# Substitutions in a minibinder against a COQ10 START domain protein

The target is Coenzyme Q-binding protein COQ10 START domain-containing protein, from Bacteria.

Target sequence: MRSVLRMRMHAPAERIFALAADIERWPQRLPHYRYVRRLPDPRGERRFAMGARRGLIPVRWEAVQRPRPSDGVIEFEHVGGVTRGMQVAWRLDESDDGVEVSIEHDLRLRWQIIGEWVASRIIGPQFVEAIARRTLYRVKQLAEGGAA

Starting minibinder sequence: NILKQAIAEIQDFSGEMSDFIKETLTEWEELGVKDPEPLEELKGVLKAFRDFLLEVGTPVINASPPALSAGLKADVEQRIADINYYEALLDNN

Predicted structure:
């Protein structure tokens, strides 16, 4: 299963990228994030334990973040939790009317036979899309200077 | 064998969902969550998990030789019983 969320932001792409890439500050900036904690990684990658809420339901995962500033892309690979195997890409596309920010989720879960059912019926609708949409909206608010 | 792999995957996902629900309820007890609105959100997850067990689990059991699926059948029955217990627990708060 694959999904794409899009939102236009009227802010410099560099500012949007900085907000989206600086995930250790997300718990202070994004109300639905409880923690982002850097983990040791044998290969020195940016590995994190992350916790958020869908309403009051706590959701936890581990991810490796791979920022690609020259391409305007931020990649995540889920490496722990129910969503292990999911690939995420933020893309910043500049235009004359601001920046279109997209978040693509590729729910390539570890289950070969049941994976499409659980992605489309549980993982996507109950966890992934709600959290990602709120993240995108809050980043928009911060990048544009708050609640304008 | 495709049925063997399907059984293993169903058991793996079911275990993850069971652990997630238990962790949620434990955290809510520690935080003192008593409001009914969060309980309705978790009921949505419980319903989706029951649907998985019945729509995915049961057909694999029925398509499998009894010796191959006996463990899965017991797991599905236990998980449905757990869901019923959790729903009753949430209704009493």
């Amino acid at each position: 299963m694959r999904s794409v969320l899009r939102m236009r932001m009227h802010a410099p792409a560099e500012r949007i990228f900085a907000l989206a890439a600086d995930i250790e500050r997300w718990p202070q900036r994004l109300p639905h994030y409880r923690y982002v904690r850097r983990l040791p990684d044998p290969r020195g990658e940016r590995r994190f334990a992350m916790g958020a809420r869908r309403g009051l339901i706590p959701v936890r995962w581990e991810a490796v973040q791979r920022p690609r500033p020259s391409d305007g892309v931020i990649e995540f690979e889920h490496v722990g939790g129910v969503t292990r195997g999911m690939q995420v890409a933020w893309r910043l596309d500049e235009s004359d009317d601001g920046v279109e920010v997209s978040i693509e989720h590729d729910l390539r879960l570890r289950w070969q036979i049941i994976g499409e059912w659980v992605a489309s019926r549980i993982i996507g609708p109950q966890f992934v899309e709600a959290i990602a949409r709120r993240t995108l909206y809050r980043v928009k608010q911060l990048a544009e200077g708050g609640a304008a | 064998n495709i049925l063997k792999q399907a059984i293993a995957e169903i058991q793996d996902f079911s275990g993850e969902m069971s652990d997630f629900i238990k962790e949620t309820l434990t955290e809510w007890e520690e935080l003192g969550v008593k409001d009914p609105e969060p309980l309705e959100e978790l009921k949505g997850v419980l319903k989706a998990f029951r649907d998985f067990l019945l729509e995915v689990g049961t057909p694999v059991i029925n398509a499998s030789p009894p010796a191959l699926s006996a463990g899965l059948k017991a797991d599905v029955e236990q998980r449905i019983a757990d869901i019923n217990y959790y729903e009753a627990l949430l209704d009493n708060n």

All structures and binding changes described here are computational predictions, not experimental observations.

## Binder helices 1 and 2 along target residues 110–121

The Q5->K variant is predicted to bind about as tightly as the starting design. Binder Q5, in helix 1, rests against I113 in a target loop. Lysine keeps that contact and also reaches target Q112, but neither the added reach nor the positive charge appears to count for much. Q5 is retained.

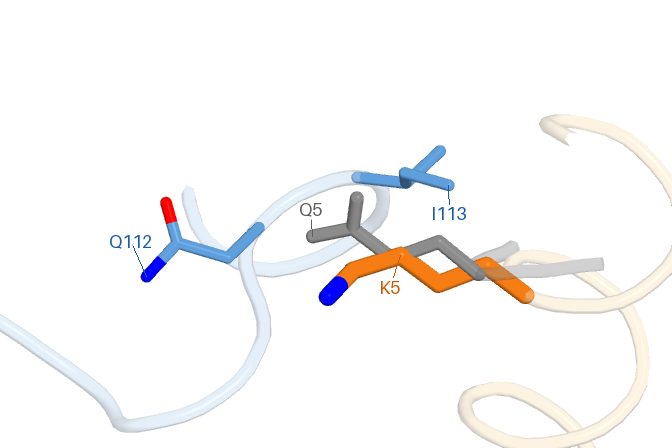
Q5->K beside target Q112 and I113, with the old side chain in gray, the new one in orange and target residues in blue. Only one of the repeated predictions is pictured each time, with dashes for its possible hydrogen bonds; the discussion ignores those that don't recur across predictions.

For E55->R, predicted affinity is flat. Binder E55, in helix 2, lies against target W117 and forms a salt bridge with target R121. Arginine gives up the bridge and only grazes W117. Elsewhere, binder F13, L42 and F52 gain contacts with target I123, I57 and I122, respectively, which may offset the loss. The starting design stands.

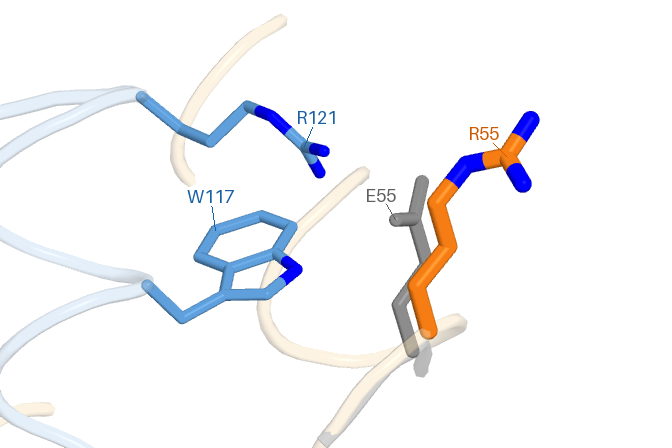
E55->R with target W117 and R121.

Judged against the starting design, D12->E confers no clear change in modelled binding. Binder D12, in helix 1, makes a salt bridge to target R110 and a hydrogen bond to target W111. The longer glutamate preserves both and adds packing against W111, while binder E41 and L42 pick up contacts with target R54 and I57. Either acid seems to serve, and D12 stays.

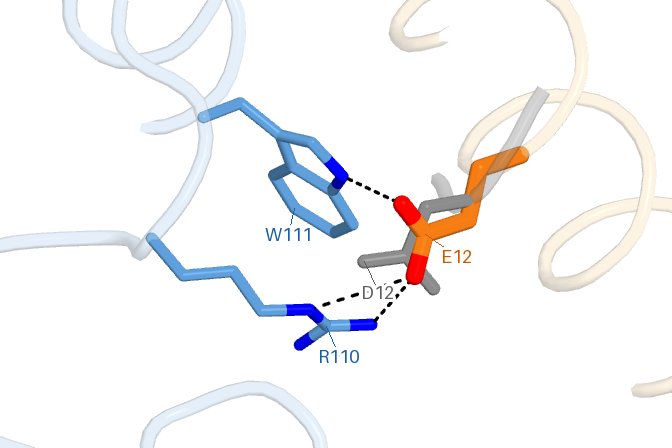
D12->E with target R110 and W111.

E55->M registers as probably neutral for predicted affinity. Methionine still lies against target W117 but cannot pair with target R121, and binder F13 gains a contact with target I123. Together with the arginine variant, this suggests that the salt bridge at binder position 55 is dispensable. The substitution is not carried forward.

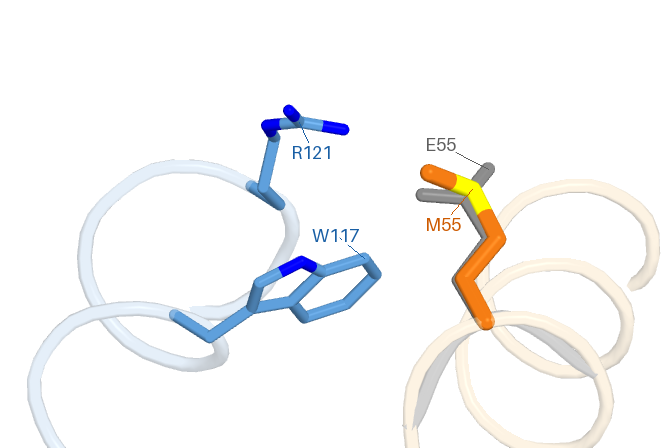
E55->M with target W117 and R121.

## Binder helix 1 and the target's arginines

The L31->E variant is predicted to bind more tightly than the starting design, and it becomes the best design so far. Binder L31, late in helix 1, has no consistent contact with the target, whereas glutamate forms a salt bridge with R53 on a target strand. The bridge between binder E23 and target R60 is lost at the same time. The gain plausibly comes from placing a negative charge near the basic surface formed by target R34, R53 and R60.

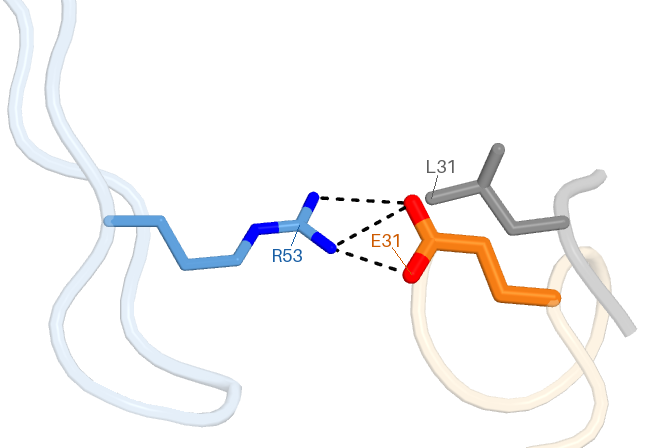
L31->E with target R53.

With E31 in place, D12->E again leaves predicted affinity level. In this background both aspartate and glutamate pair with target R110, hydrogen-bond to target W111 and pack against it. The extra methylene brings no new partner at the site, although binder I2 gains a contact with target I113. D12 is kept.

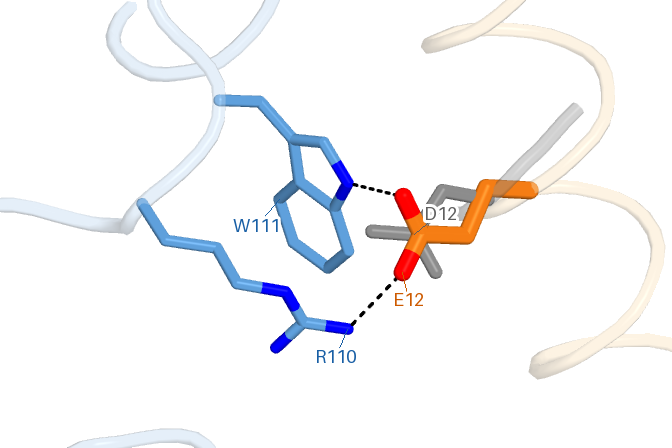
D12->E in the E31 background, with target R110 and W111.

## Binder helix 2 against the target's helix and loop

Compared with the best design so far, A48->L confers improved predicted binding and is carried forward alongside E31. Binder A48, in helix 2, touches target I122. Leucine keeps that contact and extends to target Q126, and binder V56 gains a contact with target I114. The larger nonpolar side chain probably fills space that alanine leaves open along the target's helical surface. The salt bridge from binder E31 to target R53 disappears, and E31 pairs with target R34 in this model, so its value may not depend on one particular arginine.

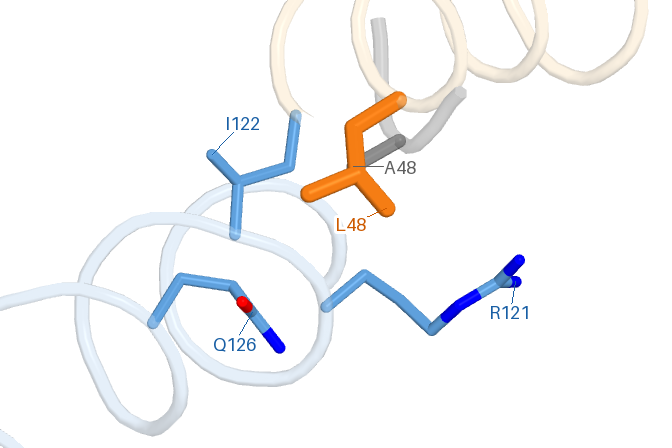
A48->L with target R121, I122 and Q126.

E41->F is flagged for a predicted loss of affinity and is dropped. In the best design so far, binder E41 of helix 2 sits against target G55 and I57 and hydrogen-bonds to the backbone of target L56. Phenylalanine contacts target R54 and I57, but its ring cannot make that bond. The missing bond or the added bulk may explain the loss, which occurs despite new contacts from binder F20 to target V59 and from binder E23 to target R60.

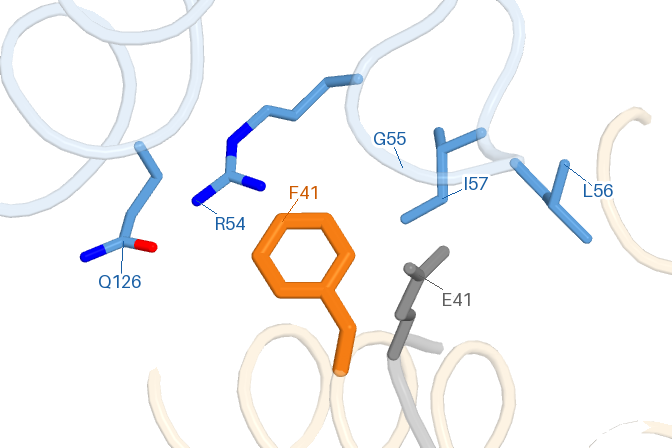
E41->F with target R54, G55, L56, I57 and Q126.

## The target's 110–113 loop and binder helix 3

The complex with the Q5->M variant is computed to be about as tight as that of the best design so far. Methionine leans on target I113 just as glutamine does, with no change elsewhere. A more hydrophobic side chain near the start of binder helix 1 appears to offer no advantage, and Q5 remains.

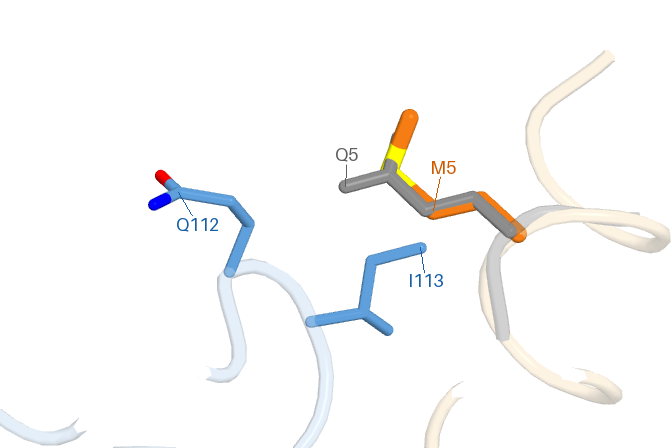
Q5->M with target Q112 and I113.

For R79->Y, the affinity prediction is essentially unchanged. Binder position 79 lies in helix 3, where neither arginine nor tyrosine makes a lasting contact with the target. The salt bridge between binder E31 and target R53 reappears without an accompanying gain, and the substitution is not kept.

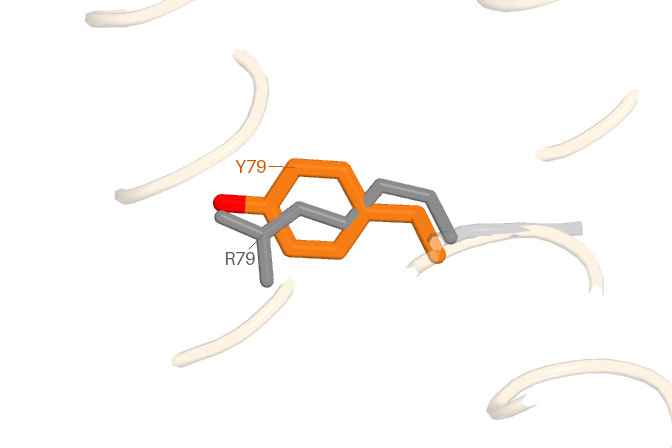
R79->Y, with no target residue near enough to be drawn.

Judged against the best design so far, Q5->K confers no appreciable change in predicted binding. This time lysine hydrogen-bonds to target Q112 as well as touching Q112 and I113, whereas glutamine touches only I113. A bond between flexible polar groups may yield little because it replaces bonds to water. Q5 is again retained.

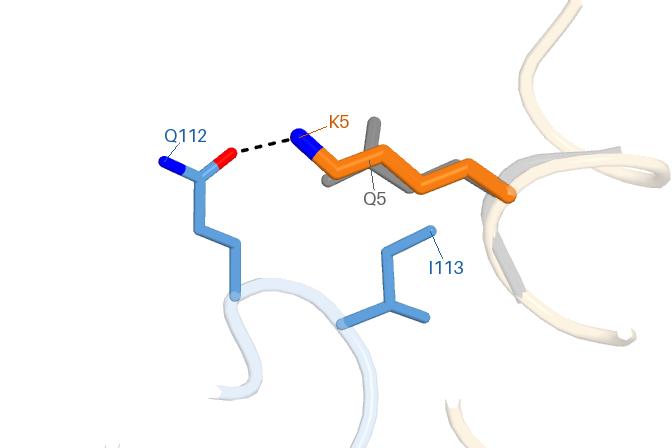
Q5->K in the E31/L48 background, with target Q112 and I113.

E9->M registers a large loss of predicted affinity and is rejected. Binder E9, in helix 1, nestles against target W111 through I114 and hydrogen-bonds to the backbone of Q112, I113 and I114. Methionine touches the same residues but makes none of these bonds. Contacts from binder Q5, F13 and W28 to target I113, I114 and I57, respectively, also vanish, although binder E23 regains its bridge to target R60. The carboxylate probably anchors the target loop through its backbone NH groups, a role that a nonpolar side chain of similar length cannot fill.

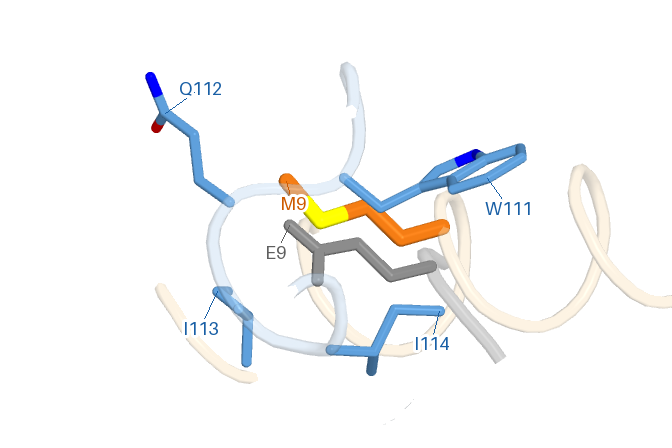
E9->M with target W111, Q112, I113 and I114.

## The target's strands and loop at residues 54–60

The E23->D variant is expected to bind about as tightly as the best design so far. Binder E23, in helix 1, only brushes target R60 in that design, and the shorter aspartate has no persistent target contact. There seems to be little to lose here, particularly as binder E27 already pairs with R60. E23 stays.

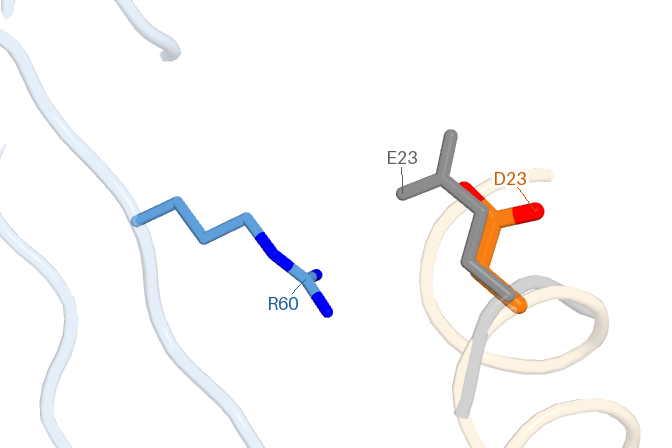
E23->D with target R60.

Predicted affinity also holds level for E41->Q, which is not adopted. Glutamine reproduces the glutamate's contacts with target G55 and I57 and its hydrogen bond to the backbone of target L56. Binder F20 and E23 gain the same contacts as in the E41->F variant, so those do not explain the difference between the two outcomes. The comparison suggests that shape and hydrogen bonding matter more than charge at binder position 41.

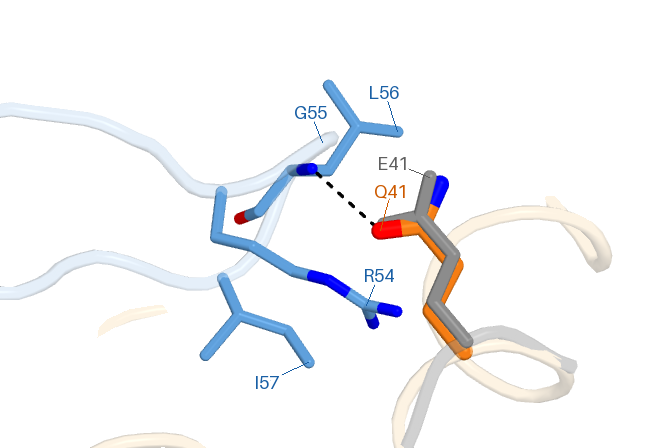
E41->Q with target R54, G55, L56 and I57.

## The binding face of binder helix 1

Relative to the best design so far, F20->G confers no clear change in computed binding. The ring of binder F20 lies against target I57 and F127, and glycine loses both contacts. Binder T24 and E27 also lose contact with target P58, and E27 loses its bridge to target R60. In exchange, binder D12, F13 and E23 gain contacts with target W111, I123 and P58, respectively. These may compensate, but the contacts do not readily explain why removing the ring is tolerated. F20 is kept.

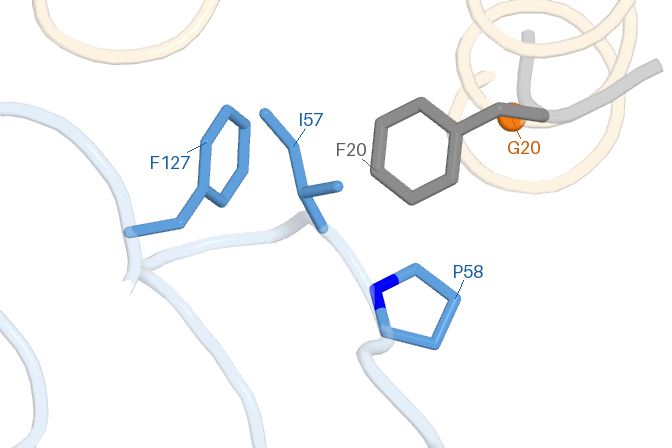
F20->G with target I57, P58 and F127.

E16->V comes out as probably neutral for predicted affinity. Binder E16 forms a salt bridge with target R110, whereas valine makes only glancing contact with target V82, R110 and W111. Binder D12 also pairs with R110 and here gains packing against W111, which may make the second acid redundant. The substitution is not carried forward.

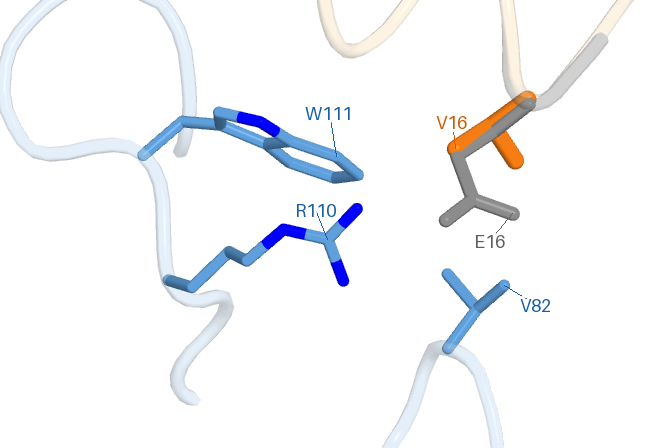
E16->V with target V82, R110 and W111.

The Q5->R variant is predicted to bind about as well as the best design so far. Arginine rests on target I113 as glutamine does and finds no further partner. Every side chain tried at binder position 5 is long enough to make this contact, which may be why they behave alike. Q5 remains.

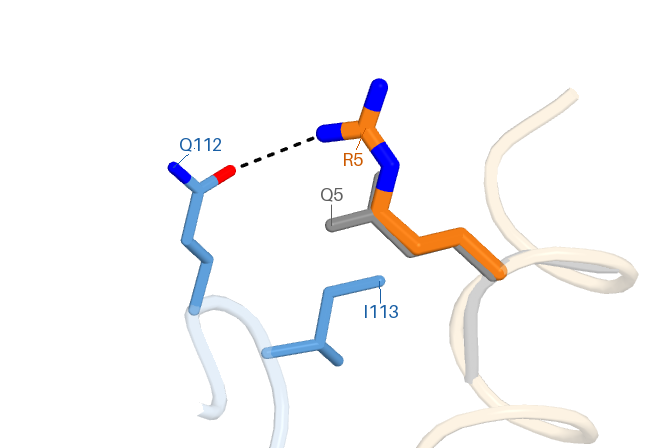
Q5->R with target Q112 and I113.

For F20->Y, predicted affinity falls sharply, and the variant is rejected. Tyrosine keeps the contacts with target I57 and F127 and adds a hydrogen bond to the backbone of target P58. However, binder E27 loses its contact with P58, and binder W28 loses its hydrogen bond to the backbone of target L56. Since glycine is tolerated at this position, the likely problem is accommodating the hydroxyl, which may be costly to bury or may shift the neighboring target loop. The glycine variant also loses the E27 contact but keeps the W28 bond, making that bond the more plausible contributor.

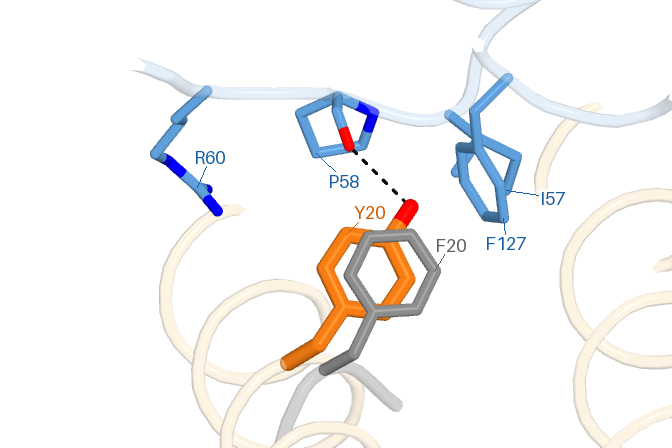
F20->Y with target I57, P58, R60 and F127.

## The whole interface

The best design overall is L31->E/A48->L. It is predicted to bind far better than the starting design, and its interface is modelled with confidence.

Final sequence: NILKQAIAEIQDFSGEMSDFIKETLTEWEEEGVKDPEPLEELKGVLKLFRDFLLEVGTPVINASPPALSAGLKADVEQRIADINYYEALLDNN

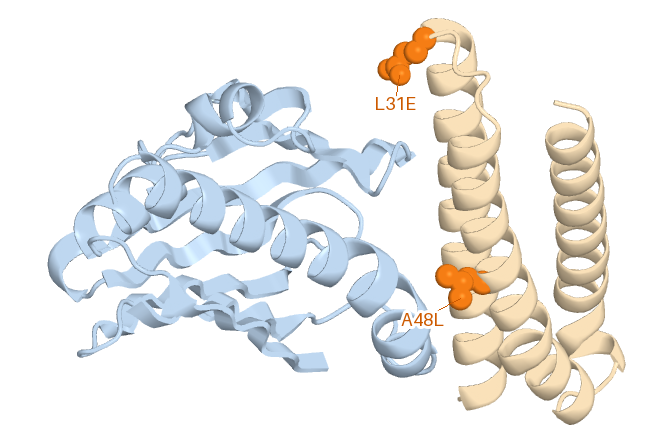
The final complex, with the target in pale blue, the binder in pale orange and the substituted side chains E31 and L48 as orange spheres.

The predictions favor a binder that hydrogen-bonds to the backbone of two target loops. Glutamate at binder position 9 holds target Q112 through I114, and packing by methionine is a poor replacement. At the other loop, binder W28 and either glutamate or glutamine at position 41 bond to the backbone of target L56.

They also favor nonpolar side chains against the target's helical surface, with leucine preferred to alanine at binder position 48, beside target I122 and Q126. Binder F13, F52 and V56 cover the adjoining patch of target I114, W117, V118 and I122, although their roles, like that of W28, are inferred from contacts and not tested by substitution. Near target R34 and R53, glutamate is preferred to leucine at binder position 31.

Binder positions 5, 12, 16, 23, 55 and 79 tolerate the substitutions tried without a predicted gain, so an individual salt bridge or added contact is an unreliable guide. The changes to avoid, according to the predictions, are nonpolar replacements that remove the backbone hydrogen bonds at positions 9 and 41, and tyrosine at position 20, where a new hydrogen bond comes with the loss of an existing one nearby.